The binder covers a patch of the urease accessory protein UreE, from Alphaproteobacteria, where short stretches of strand meet their adjoining loops. One side of the patch is nonpolar, made of methionine, isoleucine and alanine, and the other is rich in arginine. The binder is an 80-residue miniprotein that meets this surface mainly with its three-stranded sheet and a nearby loop. Every structure and outcome here is a computational prediction, and none comes from an assay.

Target sequence: MLMIARILGASDDPDLHARLHAHEHADTREWVTLSRADLARRRMRVASDRGTEIAIALPRDTPLFDGAVLHLDAARAIVVRMEAEEWLRLRPRDTDAALRIGYHAGNLHWRARFEGDDLLVALERPRATYLDRLAAFLADGDIRLIGTGGDDETKTPARAGGRA

Starting binder: MVDIDKLTEKVLEKLREKTDDPEAFELVKEAIRRLHESGELDDPDYPYDVFAVEVKGREVWALVEYDENGNVVNAEVYIE

Modelled complex:
């Protein structure tokens, strides 16, 4: 169990870069993958992707962040990364549908943003829970779900827009 | 809020399995008191929690497990 009471710095810090790069090359850099919600926490018990058990208890003014270096010695480096976010891309039929789906997403407190004419909704819960809440809009044809796994060329170019 | 008396009981029970040193027991009791005063015990992070505080130059850690009712059922303690 590693006990982490402070952050050593950011992974892009020039003072840490050479040591972190050496661990990347040696395959001794470990990740702690945290959701956006977890980054707001100061206390947690987690494991790295290599199975290293870690206890984190940070001071009140020390937030976790993507790229936070938790541990760095000759044997290993342990770095926080934010969980890759998946997004639903919803294409409204027209402006009226766009307003209704935007209001719907806002009312449900979904993390969402527009990209062009599309509404992107972050998948912070299982995909099915979002699709259940979108069922009427999909059935009515008010919105289309734009995917990368389909070959519908008239409905798909999905652009990755992961910035929240 | 964490039940401080139950937390203290579980932490000291576990500490006794590791040492008889009376100073270690006093450090841990003081650590829990400081966690209480600082408000760290106000918002537990169920079902597992982690606390750390410095007492007399030592870091005291408590790794706490709660049951479904929020009762403390286990605590590991470390003095570093």
């Amino acid at each position: 169990m590693l006990m982490i009471a402070r952050i050593l710095g950011a992974s892009d810090d020039p003072d840490l870069h050479a040591r972190l790069h050496a661990h990347e090359h040696a395959d001794t850099r470990e990740w702690v993958t945290l959701s956006r919600a977890d980054l707001a926490r100061r206390r947690m018990r987690v494991a790295s992707d290599r199975g290293t058990e870690i206890a984190i208890a940070l001071p009140r003014d020390t937030p976790l962040f993507d790229g936070a270096v938790l541990h760095l010695d000759a044997a290993r480096a342990i770095v926080v990364r934010m969980e890759a976010e998946e997004w639903l891309r919803l294409r409204p039929r027209d402006t009226d549908a766009a307003l209704r789906i935007g209001y719907h997403a806002g009312n449900l407190h979904w993390r969402a943003r527009f990209e062009g004419d599309d509404l992107l909704v972050a998948l912070e819960r299982p995909r099915a829970t979002y699709l259940d809440r979108l069922a009427a809009f999909l059935a009515d044809g008010d919105i289309r779900l734009i995917g990368t796994g389909g070959d519908d060329e008239t409905k798909t170019p999905a652009r990755a827009g992961g910035r929240a | 809020m964490v039940d401080i008396d139950k937390l203290t009981e579980k932490v000291l029970e576990k500490l006794r399995e590791k040492t008889d040193d009376p100073e270690a027991f006093e450090l841990v009791k003081e650590a829990i008191r400081r966690l209480h005063e600082s408000g760290e015990l106000d918002d537990p992070d169920y079902p597992y929690d982690v606390f750390a505080v410095e007492v007399k130059g030592r870091e005291v850690w408590a790794l706490v497990e709660y049951d479904e009712n929020g009762n403390v059922v286990n605590a590991e303690v470390y003095i570093e």

Each design is made from the best so far, the incumbent, and compared with it. The first combines D43E and W61I. The binder's loop residue Asp43 makes a backbone hydrogen bond to target Arg43, while Trp61, on its second strand, lies across target Met3, Ile4, Ala5, Ala55 and Ala57. Predicted binding is sharply reduced, and the model cannot place the binder reliably. Losing the broad indole ring is a plausible cause, though this pair cannot separate the two edits.

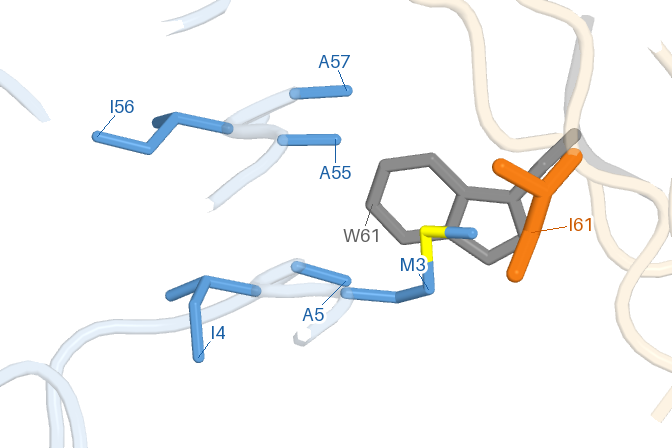
W61I, with the variant laid onto the earlier pose near target Met3, Ala55 and Ala57; the old side chain is gray, the new one orange and the target's residues blue. Each close-up shows one of several predicted models, with close polar atoms joined by dashes; a bond that most other predictions lack is treated as absent in the text.

Next come A52L and E80Q. Ala52, on the binder's first strand, only grazes target Ala57, and Glu80, at the end of the third strand, rests against target Met3. This design outperforms the start in silico and becomes the incumbent. Leu52 now sits properly against Ala57, while Gln80 makes only light contact with Met3. The backbone hydrogen bonds from binder Ser38 and Asp43 to target Arg60 and Arg43 disappear. Better nonpolar coverage by leucine may explain the gain, but removing the glutamate's charge could also contribute.

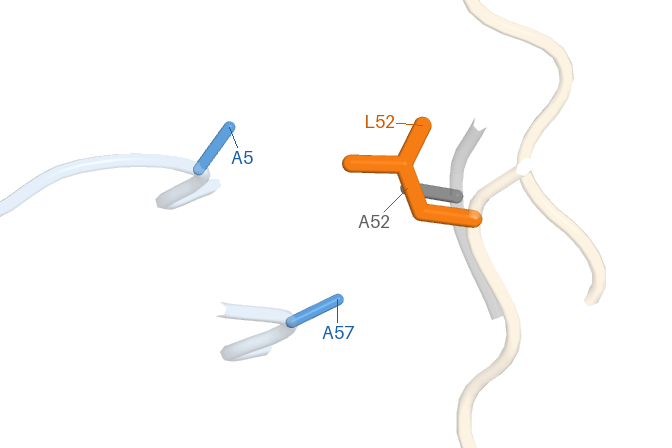
A52L beside target Ala5 and Ala57.

The third design pairs V50W with W61M. Val50, on the first strand, hydrogen-bonds through the backbone to target Arg43 and touches Met44, Arg45 and Ala55; Trp61 covers the nonpolar patch. Predicted binding is greatly reduced, with no dependable docking. A tryptophan may overcrowd the valine's site, and methionine may cover too little of the patch.

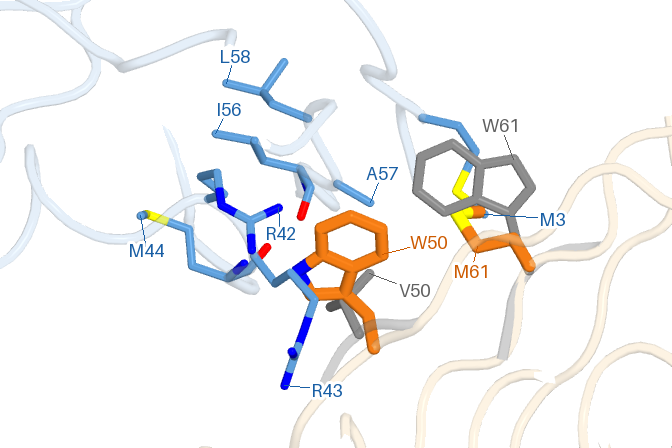
V50W and W61M, with the variant laid onto the earlier pose, near target Met3, Arg43, Met44 and Ala57.

W61I then appears alone, again replacing the ring that spans target Met3, Ile4, Ala5, Ala55 and Ala57. The design underperforms badly in silico and has no trustworthy bound arrangement. This one edit is therefore enough to undo the modelled interface. Isoleucine is hydrophobic too, so the likely problem is shape: a short, branched side chain cannot spread over the shallow surface that alanines present.

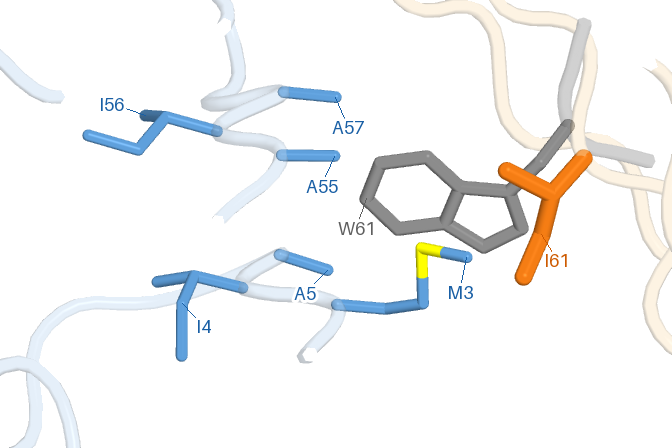
W61I among target Met3, Ile4, Ala5, Ala55 and Ala57.

A62I and L63I alter neighbours on the second strand. Ala62 has no lasting contact with the target, whereas Leu63 touches target Met1, Met3 and Ala55. Predicted binding is improved, and both edits are carried forward. Ile62 still makes no lasting contact, and Ile63 keeps Met1 and Ala55 but leaves Met3. Elsewhere, binder Glu76 gains a salt bridge to target Arg45. Beta-branched residues favor strands, so the pair may steady the sheet and help position that glutamate.

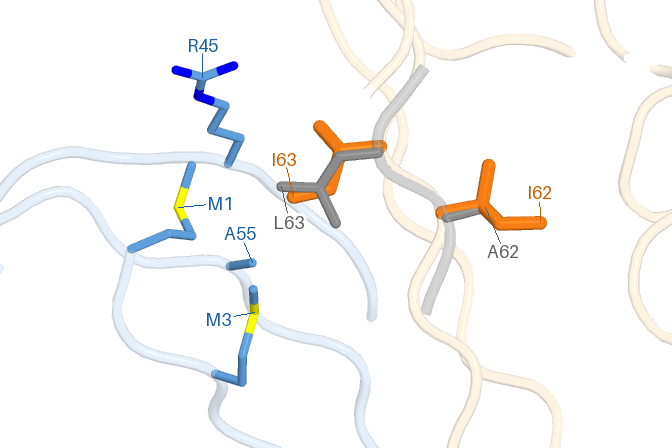
L63I and A62I, with target Met1, Met3, Arg45 and Ala55.

Y48I replaces a first-strand tyrosine that leans on target Arg45. The design outperforms the incumbent in silico and takes its place. Ile48 merely brushes target Arg41 and Arg45, so the contacts do not explain the gain. Isoleucine may simply suit the strand better than a bulky ring does.

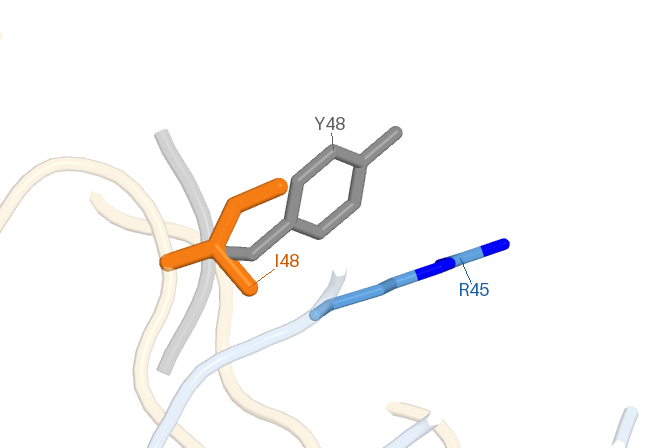
Y48I next to target Arg45.

The seventh design makes I48F and E76I, changing that lightly engaged isoleucine and the third-strand glutamate paired with target Arg45. Predicted binding is reduced, and the incumbent stands. Phe48 lies against Arg45, Ile76 just reaches target Met1 and Arg45, and binder Val50 and Ile63 pick up contact with target Ala55. The added packing apparently does not repay the lost salt bridge, although returning a ring to position 48 may carry its own cost.

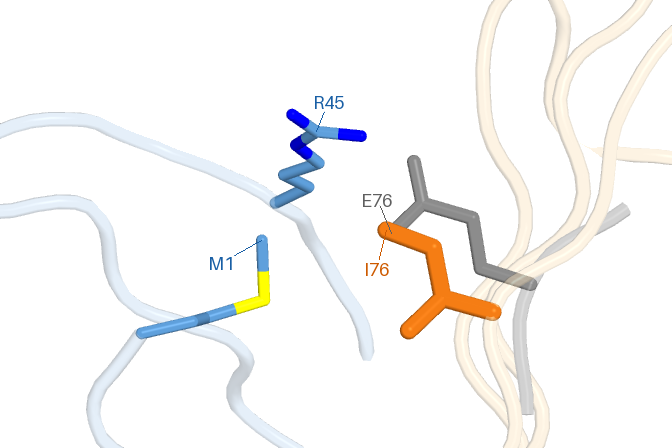
E76I with target Met1 and Arg45.

V50Y and L52W put aromatic residues on the first strand. In the incumbent, Val50 keeps its backbone bond to target Arg43 and touches Met44 and Arg45, while Leu52 covers target Ala5 and Ala57. The design falls far behind in silico, and its position on the target is uncertain. Either ring could be too large for a strand lying this close to the target.

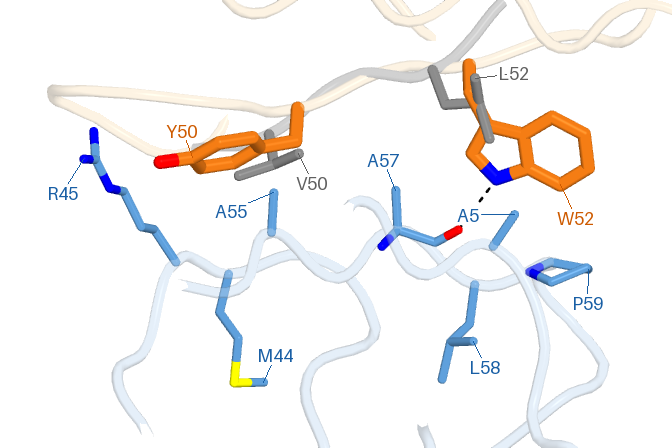
V50Y and L52W, near target Ala5, Met44, Arg45, Ala55 and Ala57.

E40A and Y78F follow. The binder's loop residue Glu40 forms a salt bridge with target Arg42, and Tyr78, on the third strand, lies over target Met1 and Met3. Predicted binding is essentially unchanged, so neither edit is kept. Ala40 loses touch with the target, Phe78 retains both methionines, and binder Asp45 gains a salt bridge to target Arg43. The tyrosine hydroxyl seems dispensable, and the new charge pair may offset the lost one.

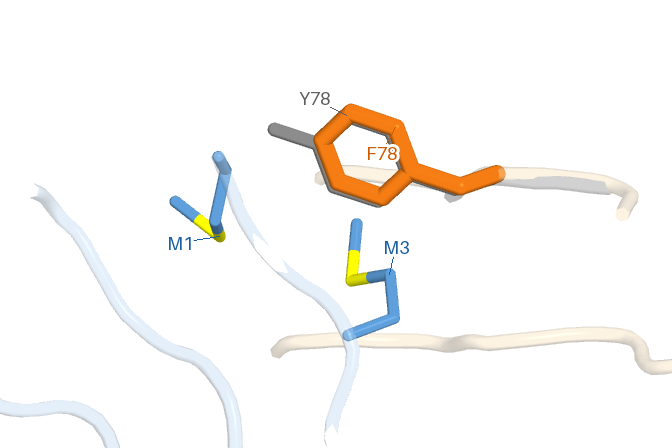
Y78F over target Met1 and Met3.

The tenth design joins E40D, shortening the acid paired with target Arg42, to V50F, at the valine beside target Arg43, Met44 and Arg45. Here predicted binding is severely reduced, and no convincing complex emerges. Since position 40 tolerated alanine in the previous pair, suspicion falls on phenylalanine. Tryptophan, tyrosine and phenylalanine at position 50 have all accompanied the loss of a reliable pose, which suggests a tight space, though each came with a second edit.

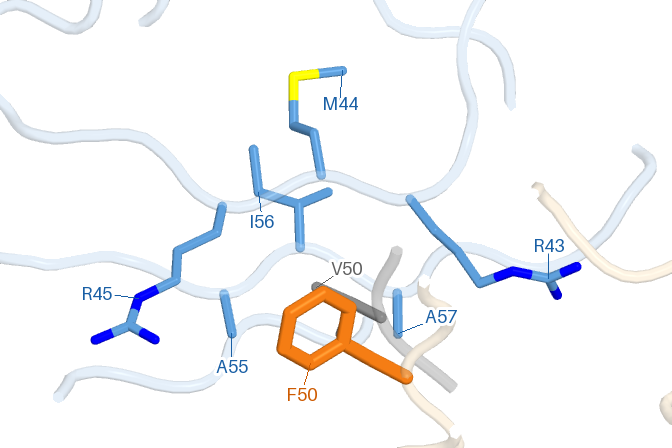
V50F among target Arg43, Met44, Arg45, Ala55 and Ala57.

D45E lengthens a binder loop aspartate that both touches target Arg41 and forms a salt bridge with it. The design performs about as well as the incumbent in silico and is not adopted. Glu45 preserves both interactions, while binder Leu52 slips off target Ala57. A loop facing a long, flexible arginine can probably accommodate either acid.

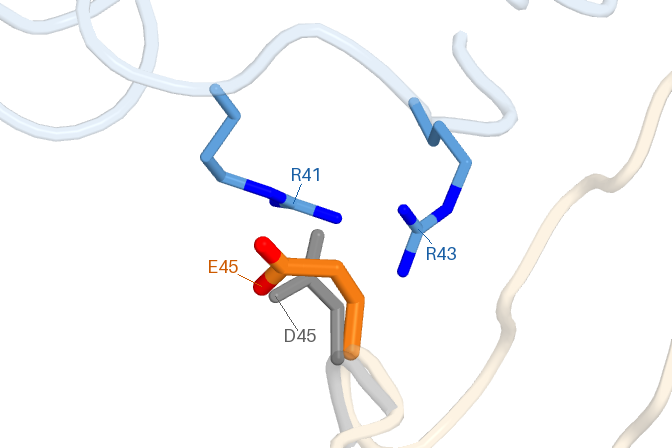
D45E with target Arg41 and Arg43.

Y66V changes a second-strand tyrosine that has no persistent contact with the target. Predicted binding stays about level, and the incumbent remains. Val66 makes no such contact either, as fits a position outside the interface.

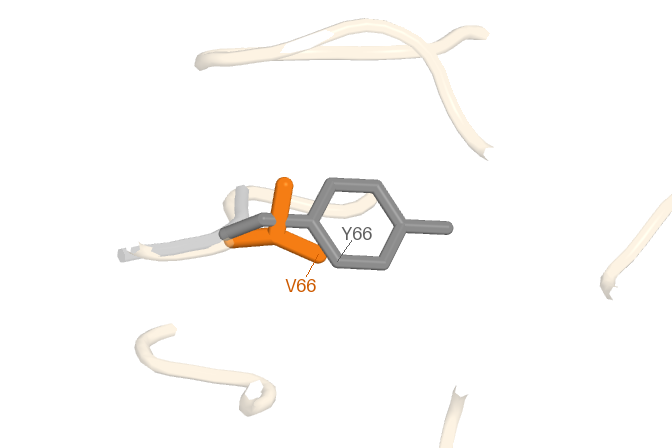
Y66V, with no target residue near enough to be drawn.

D45E returns alongside V60I. Asp45 is the partner of target Arg41, and Val60, on the second strand, has no regular target contact. Predicted binding is again unchanged, and the edits are set aside. Glu45 holds Arg41, Ile60 stays clear of the target, and binder Leu52 once more loses target Ala57. The result mirrors D45E alone, so the extra carbon at position 60 seems to matter little.

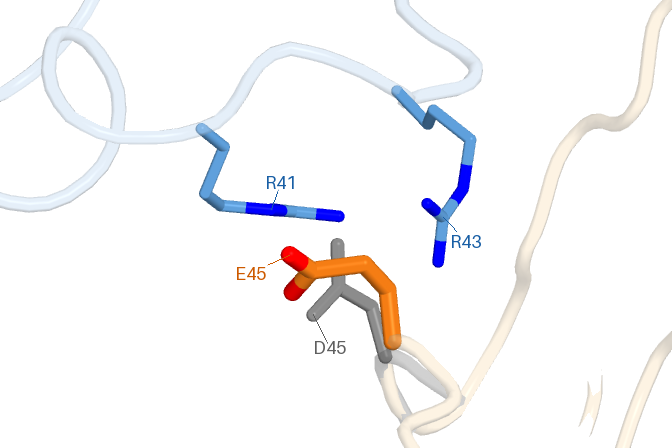
D45E near target Arg41 and Arg43.

W61L puts leucine in place of the tryptophan over target Met3, Ile4, Ala5, Ala55 and Ala57. It underperforms by a wide margin in silico. Leu61 reaches only Met3 and Ala55, and its neighbours rearrange: binder Leu52 moves from target Ala57 to Met3, and binder Tyr78 loses Met3. Binder Glu40 gains salt bridges to target Arg43 and Arg60, but these do not rescue the design. As with isoleucine, a smaller aliphatic side chain appears unable to match the indole's coverage.

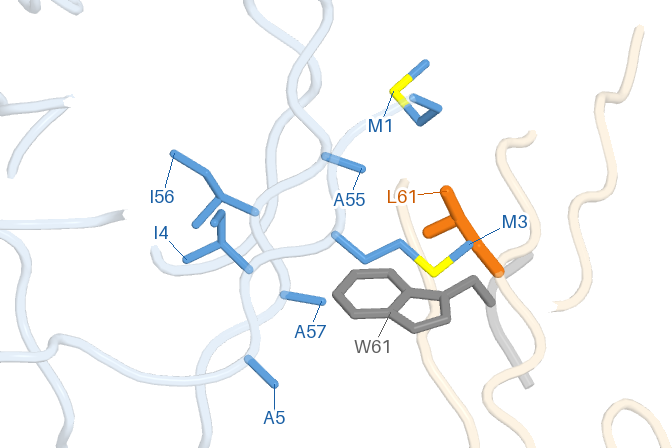
W61L among target Met3, Ile4, Ala5, Ala55 and Ala57.

I48L and L52I exchange isomers on the first strand, where Ile48 skims target Arg41 and Arg45 and Leu52 touches target Ala5 and Ala57. Predicted binding is strongly reduced. Leu48 settles against Arg45, and Ile52 keeps Ala57 but not Ala5. Binder Val50 loses its backbone bond to target Arg43 and its contact with Arg45, and the bridge from binder Glu40 to target Arg42 breaks. Moving the branch points may shift how the whole strand sits, though neither edit can be singled out.

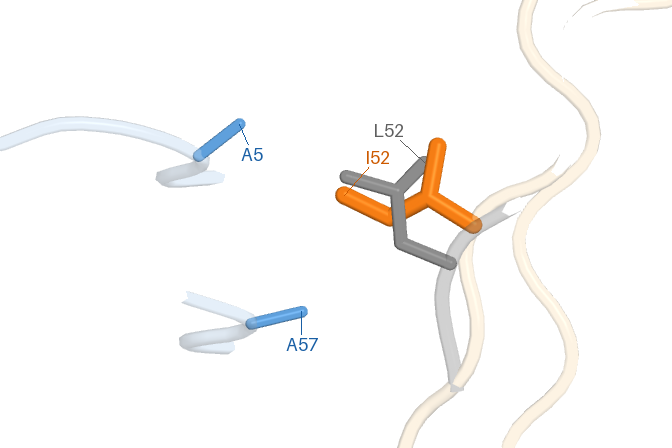
L52I beside target Ala5 and Ala57.

D49L and Y78M act on different parts of the site. Asp49, on the first strand, is paired with target Arg43, and Tyr78 covers target Met1 and Met3. The design does far worse than the incumbent in silico. Leu49 makes no sustained contact, Met78 keeps only Met3, and the backbone bond from binder Val50 to Arg43 is lost, even as binder Glu40 takes up that arginine. Asp49 may help hold Arg43 in position against the strand, but the missing ring at 78 could matter as well.

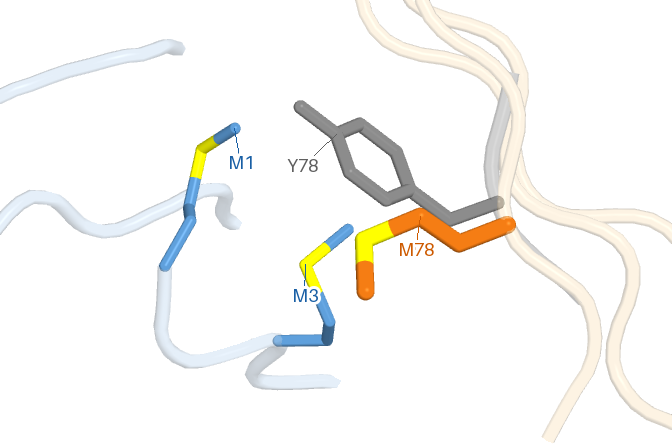
Y78M with target Met1 and Met3.

I63M and E76K replace the isoleucine touching target Met1 and the glutamate bridging to target Arg45. Predicted binding is reduced by a large margin. Met63 actually reaches further, to target Met1, Met3 and Ala55, but Lys76 sets a positive charge close to Arg45. Turning attraction into repulsion is the likeliest cause, with the loss of a beta-branched strand residue a possible addition.

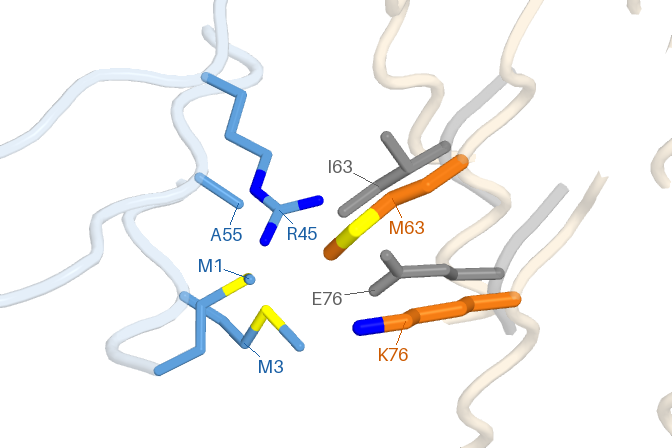
I63M and E76K, with target Met1, Met3, Arg45 and Ala55.

E76F and Y78G both fall on the third strand, at the acid facing target Arg45 and the ring over target Met1 and Met3. This design heavily underperforms in silico. Phe76 touches Met3 but offers Arg45 no counter-charge, and Gly78 loses contact with the target. Giving up both the salt bridge and the tyrosine's packing probably accounts for the drop, and glycine may also loosen the strand.

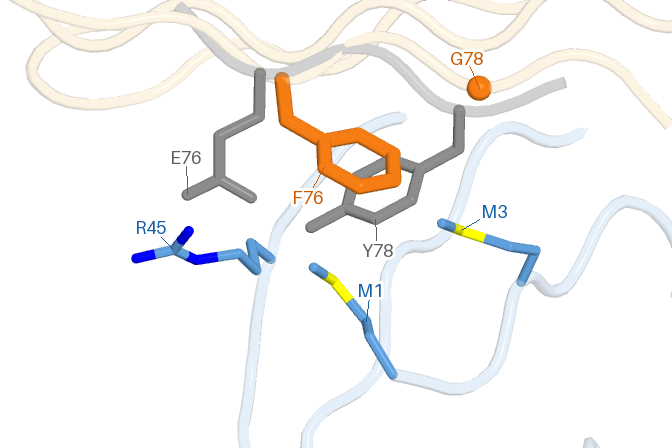
E76F and Y78G, with target Met1, Met3 and Arg45.

The best design overall is the sixth, carrying Y48I, A52L, A62I, L63I and E80Q. Its predicted binding is greatly improved over the start, and its interface is modelled with confidence.

Final binder: MVDIDKLTEKVLEKLREKTDDPEAFELVKEAIRRLHESGELDDPDYPIDVFLVEVKGREVWIIVEYDENGNVVNAEVYIQ

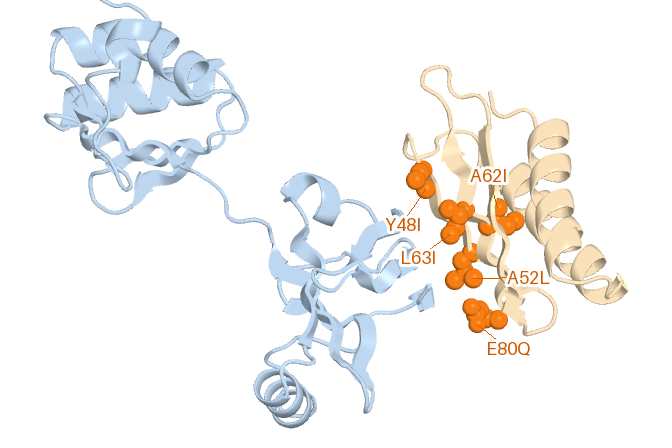
The whole final complex, with the target pale blue, the binder pale orange and the side chains that differ from the start as orange spheres.

On the target's nonpolar side, the predictions favor a broad aromatic residue at binder position 61. Tryptophan spans target Met3, Ile4, Ala5, Ala55 and Ala57, and neither leucine nor isoleucine substitutes for it. Around it, the preferred designs have leucine at 52 over target Ala5 and Ala57, isoleucines at 62 and 63, and a ring at 78 over target Met1 and Met3, where phenylalanine appears to serve as well as tyrosine.

Along the arginines, the predictions favor a compact valine at binder position 50, with its backbone bond to target Arg43 intact, and isoleucine over tyrosine at 48. Acids belong at binder positions 49 and 76, facing target Arg43 and Arg45. Either acid suits position 45 opposite target Arg41, while the charge at 40 looks more expendable. Much of this rests on paired edits, but the changes to avoid appear to be shrinking Trp61, putting a ring at 50, stripping the acids from 49 or 76, and bringing a positive charge near target Arg45.